# Fitting a nanobody to excinuclease ABC subunit C

The surface covered by this nanobody lies on bacterial excinuclease ABC subunit C, where strands, helices and loops meet in a patch of tyrosines and aliphatic side chains, flanked by polar and acidic residues. All structures and outcomes described here are predicted by a model; none comes from an experiment.

The target, possibly a single domain of the protein: MFYTYIIYSESTDSYYTGYTSVGVESRVAKHNKGGNRSTKSGIPWQVVYCKSLRSKTEAIKWENFIKDQKSRQFIEKLINSEENECDIAQQ

The starting nanobody: QVQLVESGGGSVQAGGSLRLSCAASGNISSIKTMGWFRQAPGKEREGVAALDVSKGTTYYADSVKGRFTVSLDNAKNTVYLQMNSLKPEDTALYYCAAGPRPFEPLLLRPFIYKYWGQGTQVTVSA

Residues are numbered sequentially along each chain, not by an antibody scheme. The nanobody initially uses its third binding loop, CDR3, to cover target Tyr8, Val48, Ile79 and their neighbors. Every replacement is in the nanobody, and each variant is built from and compared with the working design, the best so far.

## 1. Lys55Arg + Pro102Ala

Lys55 in CDR2 has no lasting contact with the target, and Pro102 in CDR3 only grazes target Asp87. The pair is predicted to improve binding, and the variant becomes the working design. Arg55 hydrogen-bonds to target Gln91 and the Ala89 backbone, while Ala102 has no steady partner. Arginine's broad guanidinium group may supply bonds that lysine cannot, although removing proline could also help.

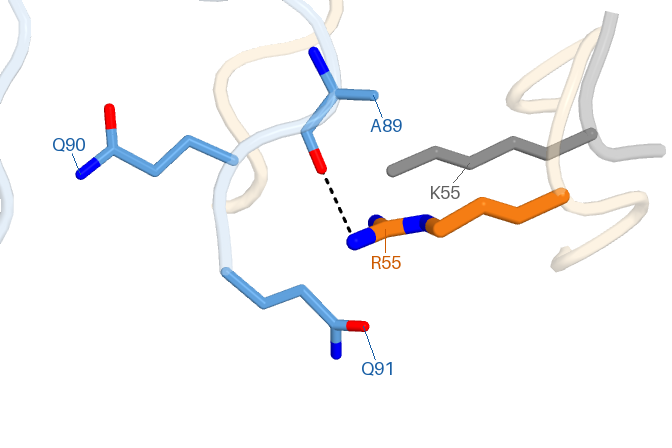
Lys55Arg, with the old side chain gray, the new one orange, and target Ala89, Gln90 and Gln91 blue. Only one of the repeated predictions is pictured each time, with dashes for its possible hydrogen bonds; the text counts only contacts that most of the models share.

## 2. Phe103Thr + Ile112Val

In CDR3, Phe103 rests against target Val48, Ile79 and Cys86, while Ile112 brushes target Asn80. By the model, this variant is far less likely to bind. It cannot be placed reliably on the target. Small, polar threonine probably leaves the hydrophobic patch poorly covered, though the two replacements are not separated.

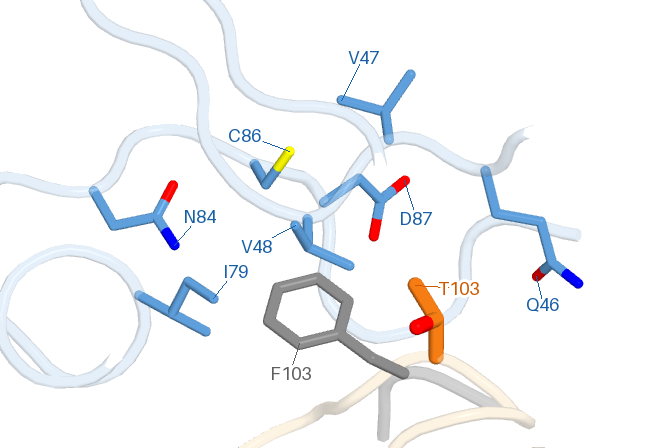
Phe103Thr overlaid on the working design's pose, near target Val48, Ile79 and Cys86.

## 3. Phe103Trp + Pro105Asn + Phe111Tyr

All three sit in CDR3. Phe103 covers target Val48, Ile79 and Cys86; Pro105 meets target Tyr8, Glu10 and Gln46; Phe111 lies against target Glu76 and Ile79. The combination is predicted to impair binding severely, and no dependable complex emerges. Added bulk and polarity may disturb several close fits at once.

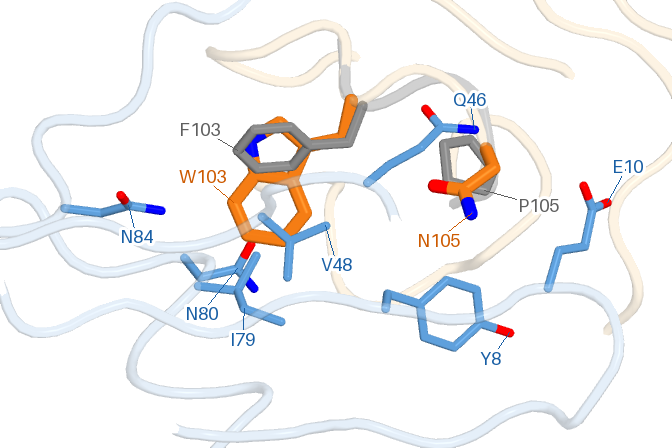
Phe103Trp and Pro105Asn overlaid on the working design's pose, near target Tyr8, Gln46, Val48 and Ile79.

## 4. Ser54Arg + Arg109Lys

Ser54 in CDR2 has no regular partner. Arg109 in CDR3 forms salt bridges with target Asp13 and Glu76 but lies near the target's positive Arg72. The model rates the variant more likely to bind, so both replacements are kept.

Lys109 retains the Asp13 bridge and stays near Arg72, Arg54 makes no steady contact, and nanobody Lys32 gains a bridge to target Asp87. Extra positive charge may suit this acidic surface, but neither replacement can be credited alone.

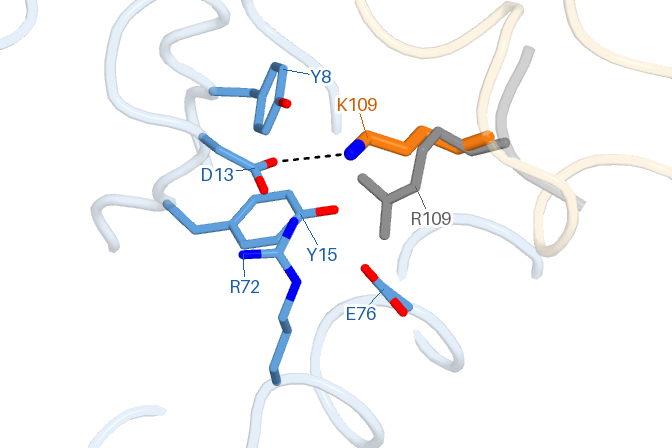
Arg109Lys beside target Asp13, Arg72 and Glu76.

## 5. Ser29His + Phe103Trp + Lys109Phe

Ser29 in CDR1 skims target Gln91, Phe103 covers the patch around target Val48 and Ile79, and Lys109 pairs with target Asp13. Predicted binding is greatly impaired, with no trustworthy placement. Phenylalanine cannot form a salt bridge, and tryptophan may be too large for the existing fit.

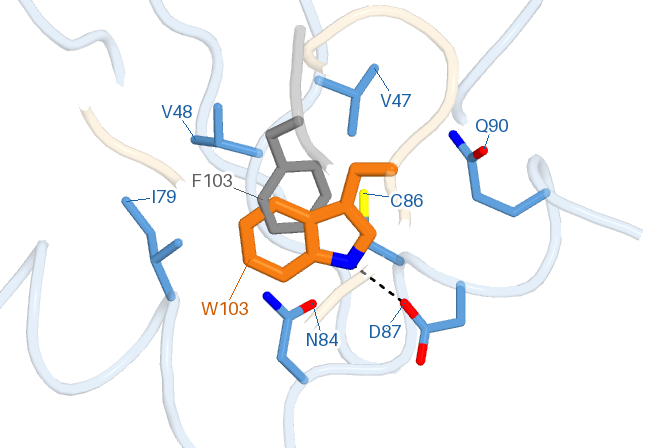
Phe103Trp with target Val48, Ile79, Cys86 and Asp87.

## 6. Lys32Asn + Ala102His + Phe111Thr

Target Asp87 forms a salt bridge with Lys32 in CDR1 and a hydrogen bond with the backbone of nanobody Ala102. Phe111 leans on target Glu76 and Ile79. Binding becomes much less likely, by the model, which settles on no clear arrangement. Losing both a charge pair and an aromatic ring is a plausible cause.

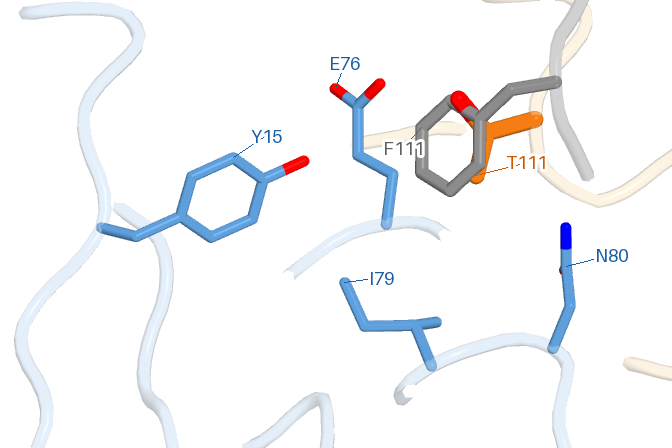
Phe111Thr overlaid on the working design's pose, near target Tyr15, Glu76, Ile79 and Asn80.

## 7. Pro100Leu

Pro100 in CDR3 makes glancing contact with target Asp87 and Ala89. The replacement is predicted to leave binding about the same and is not kept. Leu100 finds no steady partner, and the bridge from nanobody Lys32 to target Asp87 disappears, which suggests that neither the proline nor that bridge is essential.

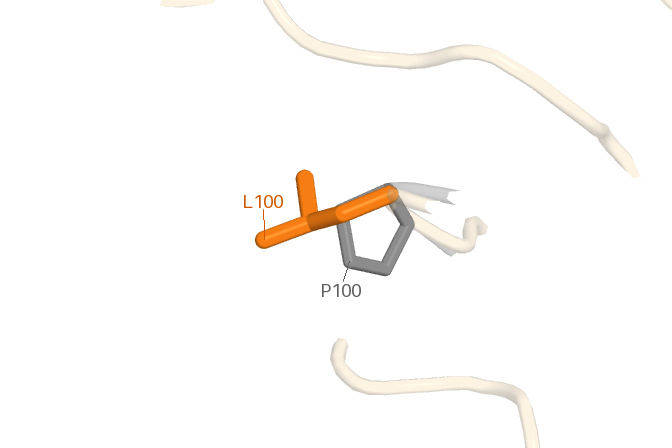
Pro100Leu, with no target residue close enough to draw.

## 8. Arg54Asn + Leu106Phe

Arg54 has no persistent contact, whereas Leu106 in CDR3 nestles among target Tyr8, Val48 and Ile79. This pair is predicted to impair binding. Phe106 keeps those neighbors and adds target Tyr15, but nanobody Lys109 loses its bridge to target Asp13 and its closeness to Arg72. The larger ring may displace the loop, or the charge removed at position 54 may matter.

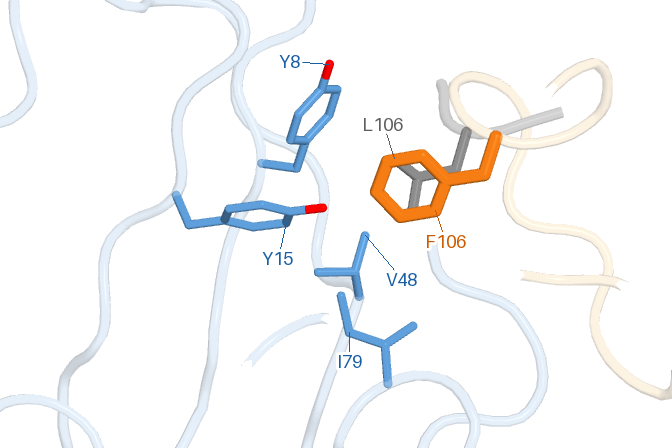
Leu106Phe among target Tyr8, Tyr15, Val48 and Ile79.

## 9. Ser29Asn + Phe103Trp + Phe111Tyr

Ser29 just reaches target Gln91, and Phe103 contacts target Val48, Ile79, Cys86 and Asp87. Phe111 meets target Glu76 and Ile79, with its backbone bonded to Asn80. The model finds this variant far less likely to bind.

The nanobody shifts: Trp103 now reaches target Tyr8, Tyr15 and Ile88, while Tyr111 moves onto target Gln73 and Lys77 and hydrogen-bonds to Glu76. Nanobody Lys32, Arg101 and Pro105 all lose contacts. The enlarged aromatic side chains apparently do not fit the earlier arrangement.

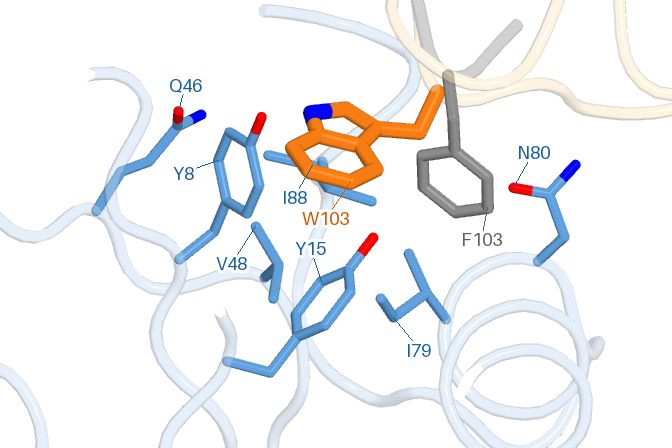
Phe103Trp, with the old nanobody overlaid on the new pose, near target Tyr8, Tyr15, Val48, Ile79 and Ile88.

## 10. Ser29Leu + Ile112Tyr

Both residues are peripheral, Ser29 grazing target Gln91 and Ile112 grazing target Asn80. Together the replacements are predicted to impair binding sharply. In a shifted complex, Tyr112 lies against target Ile88, and nanobody Phe103 trades target Ile79 and Cys86 for Gln46 and Ile88. A bulky ring at the rim may pull the central residues out of position.

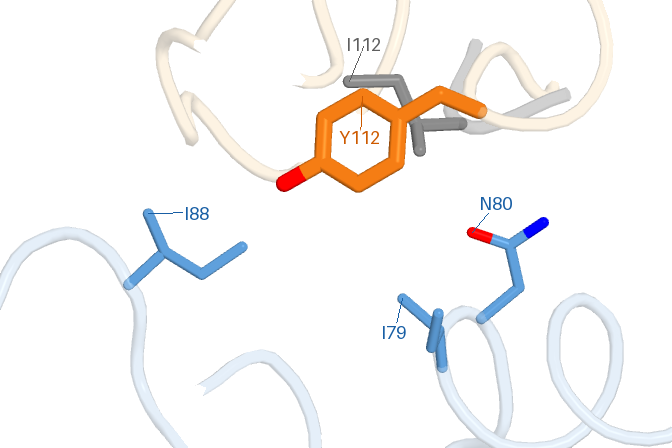
Ile112Tyr with target Ile79, Asn80 and Ile88.

## 11. Ser29Asn

Here Ser29, with its faint contact to target Gln91, changes alone. By the model, binding is about as likely as before, and serine stays. Asn29 has no lasting partner. Its neutrality points to the aromatic replacements as the probable trouble in variant 9.

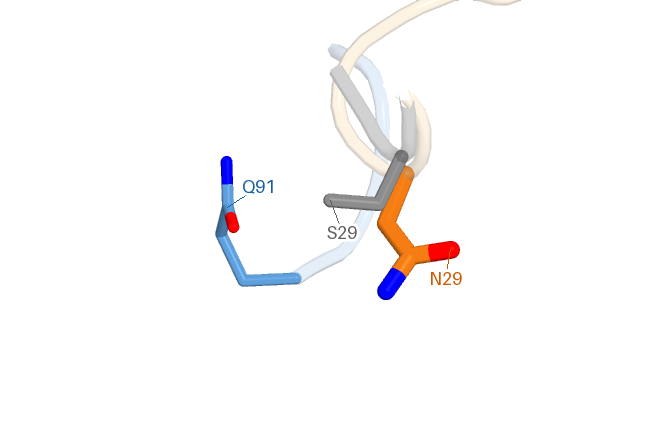
Ser29Asn near target Gln91.

## 12. Phe111Leu

Phe111 presses against target Glu76 and Ile79, and its backbone hydrogen-bonds to target Asn80. This single replacement is predicted to impair binding greatly. Leu111 preserves the backbone bond and the Glu76 contact but loses Ile79. Hydrophobicity alone therefore seems insufficient: the position appears to need the reach and flat face of the ring.

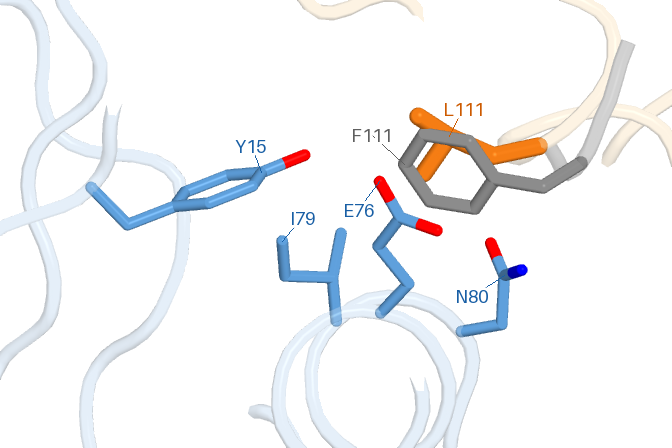
Phe111Leu beside target Tyr15, Glu76, Ile79 and Asn80.

## 13. Arg54Thr + Lys109Asp + Ile112Val

Arg54 lacks a steady partner, Lys109 bridges to target Asp13, and Ile112 lightly meets target Asn80. The variant is much less likely to bind, by the model, and its position is unresolved. Aspartate would probably be repelled by target Asp13 and Glu76, although the other replacements may contribute.

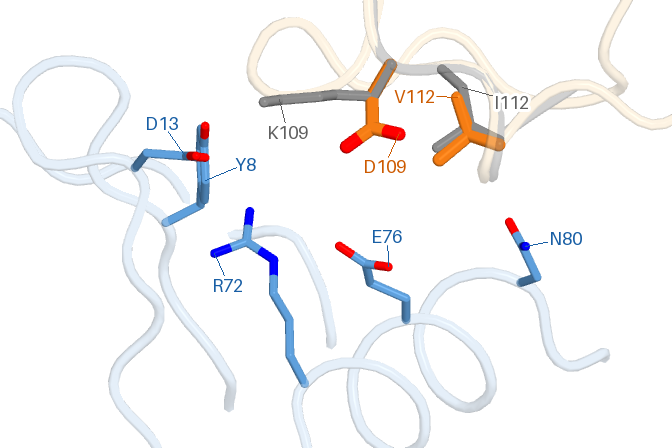
Lys109Asp and Ile112Val overlaid on the working design's pose, near target Asp13, Arg72, Glu76 and Asn80.

## 14. Ser29Val + Arg101Tyr

Ser29 brushes target Gln91. Arg101 in CDR3 hydrogen-bonds to the target backbone at Ser81, Asn84 and Cys86. A large impairment of binding is predicted, without a credible complex. Arginine can donate hydrogen bonds to several backbone carbonyls at once, which tyrosine cannot, so position 101 is the likelier cause.

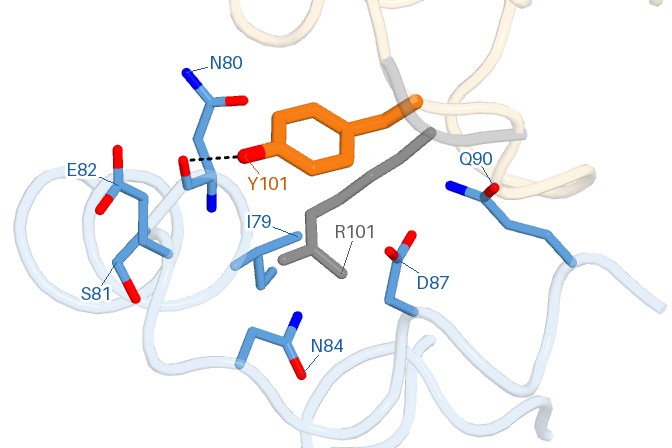
Arg101Tyr with target Ile79, Ser81, Glu82 and Asn84.

## 15. Pro100Leu + Glu104Asp + Pro110Gly

Within CDR3, Pro100 skims target Asp87 and Ala89, Glu104 just reaches target Gln46, and Pro110 has no regular contact. The set is predicted to improve binding, and all three enter the working design.

The nanobody shifts, setting Leu100 against target Glu82 and bonding the Asp104 backbone to target Gln46; Gly110 has no steady partner. Nanobody Arg101, Leu106 and Lys109 gain contacts with target Glu82, Gln46 and Glu10, respectively, while nanobody Lys32 loses its bridge and Pro105 loosens from target Tyr8 and Gln46. Removing two rigid prolines may let the loop resettle. Since Pro100Leu alone is neutral, at least one of its companions seems necessary.

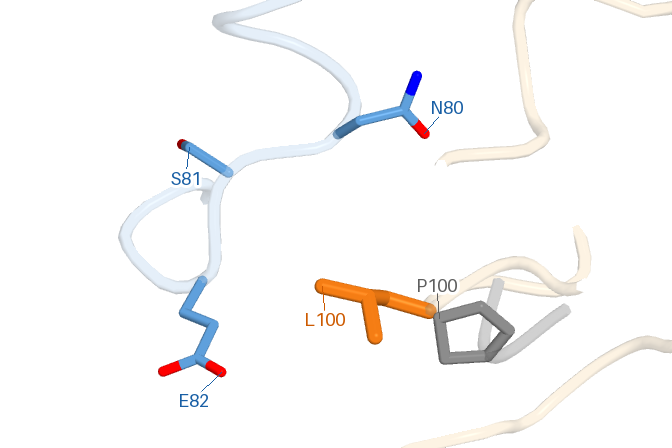
Pro100Leu beside target Asn80, Ser81 and Glu82.

## 16. Thr33Ile

Thr33 in CDR1 makes no sustained contact with the target. The model judges the variant more likely to bind, and it becomes the working design. Ile33 likewise has no steady target partner, but nanobody Phe111 gains contact with target Tyr15. An indirect effect on CDR3 is possible, though the contacts do not establish one.

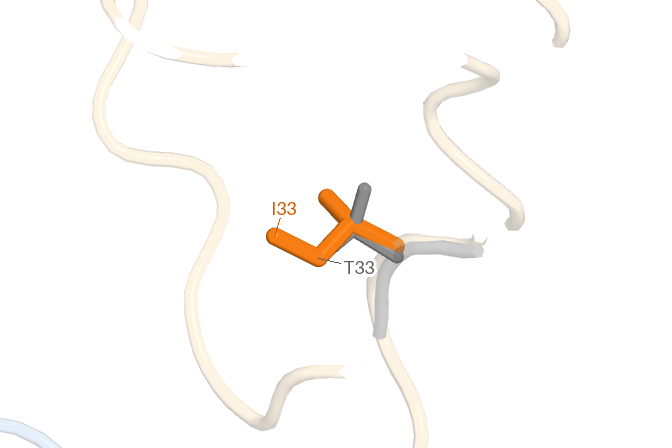
Thr33Ile, with no target residue near enough to show.

## 17. Asn27Lys + Phe103Lys

Asn27 in CDR1 has no consistent partner, while Phe103 still covers target Val48, Ile79 and Cys86. These replacements are predicted to impair binding severely, leaving no well-defined complex. Burying a lysine charge against nonpolar side chains is probably the main cost.

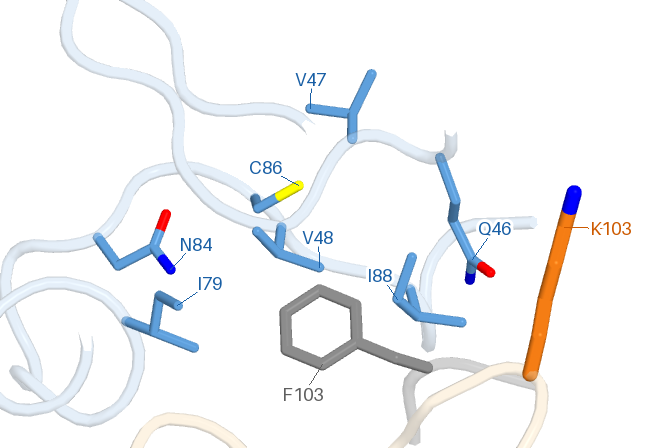
Phe103Lys overlaid on the working design's pose, near target Val48, Ile79 and Cys86.

## 18. Leu100Ile + Pro105His + Tyr113Gln

Leu100 rests on target Glu82; Pro105 and Tyr113, also in CDR3, graze target Gln46 and Asn80, respectively. By the model, binding is far less likely. His105 hydrogen-bonds to target Glu10, but Ile100 and Gln113 have no steady partners, and nanobody Arg101, Leu106 and Lys109 lose packing. Lys109 also nears target Arg72. The new bond apparently cannot repay this wider loosening.

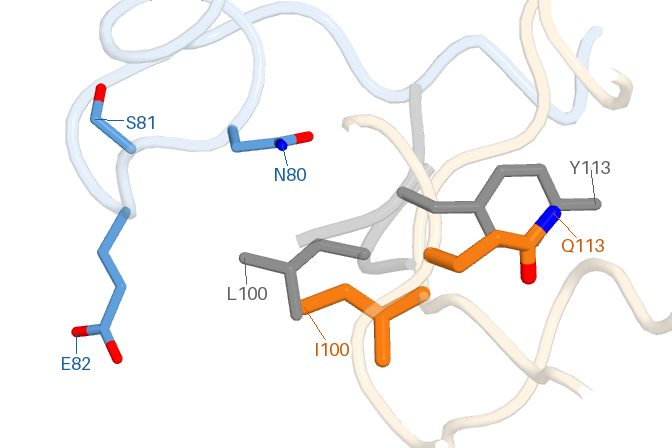
Leu100Ile and Tyr113Gln with target Asn80, Ser81 and Glu82.

## 19. Ile112Phe + Tyr113Arg

Ile112 and Tyr113 both make marginal contact with target Asn80. The pair is predicted to impair binding greatly, so the working design stands. No reliable structure is available to explain the result, but, as in variant 10, a ring at position 112 may crowd the rim.

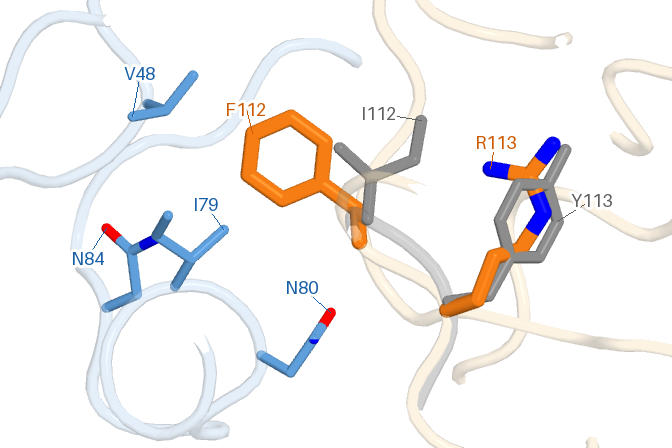
Ile112Phe and Tyr113Arg overlaid on the working design's pose, near target Ile79, Asn80 and Asn84.

## The final design

Variant 16 is the best overall and, by the model, far more likely to bind than the starting nanobody. It carries Thr33Ile + Ser54Arg + Lys55Arg + Pro100Leu + Pro102Ala + Glu104Asp + Arg109Lys + Pro110Gly, and its interface is predicted with confidence.

Its sequence: QVQLVESGGGSVQAGGSLRLSCAASGNISSIKIMGWFRQAPGKEREGVAALDVRRGTTYYADSVKGRFTVSLDNAKNTVYLQMNSLKPEDTALYYCAAGLRAFDPLLLKGFIYKYWGQGTQVTVSA

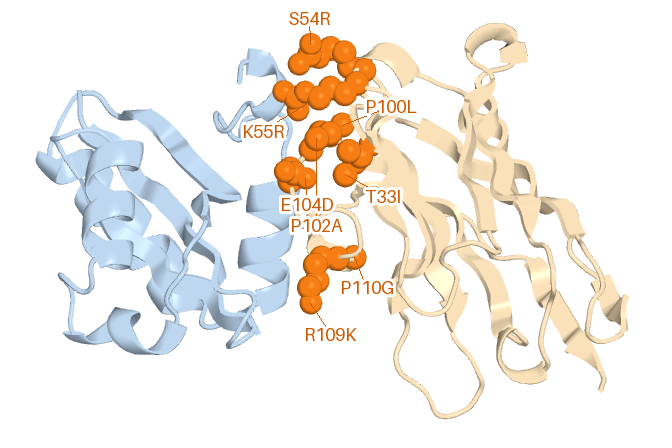
The final complex, with the target pale blue, the nanobody pale orange, and side chains that differ from the start as orange spheres.

## What this target wants from a binder

The predictions favor a CDR3 that lays two phenylalanines on the hydrophobic patch: Phe103 against target Val48, Ile79 and Cys86, and Phe111 against target Tyr8, Tyr15, Glu76 and Ile79. The evidence is cleanest for Phe111, which is replaced alone, but every variant that alters Phe103 also fares far worse. Nanobody Leu106 adds a moderate-sized aliphatic contact with target Tyr8 and Gln46.

Around this core, the model favors hydrogen-bond donors and positive charge. Nanobody Arg101 engages the target backbone from Ile79 to Cys86, and Lys109 pairs with an acidic target residue, finally Glu10. The backbones of nanobody Asp104 and Phe111 bond to target Gln46 and Asn80, respectively.

The predicted gains all leave Arg101, Phe103, Leu106 and Phe111 intact while adjusting their surroundings, including loop prolines and residues with no direct contact. Although most replacements come in combination, the predictions argue against resizing the phenylalanines or making them polar, removing the positive charge at 101 or 109, and introducing rings at 106 or 112.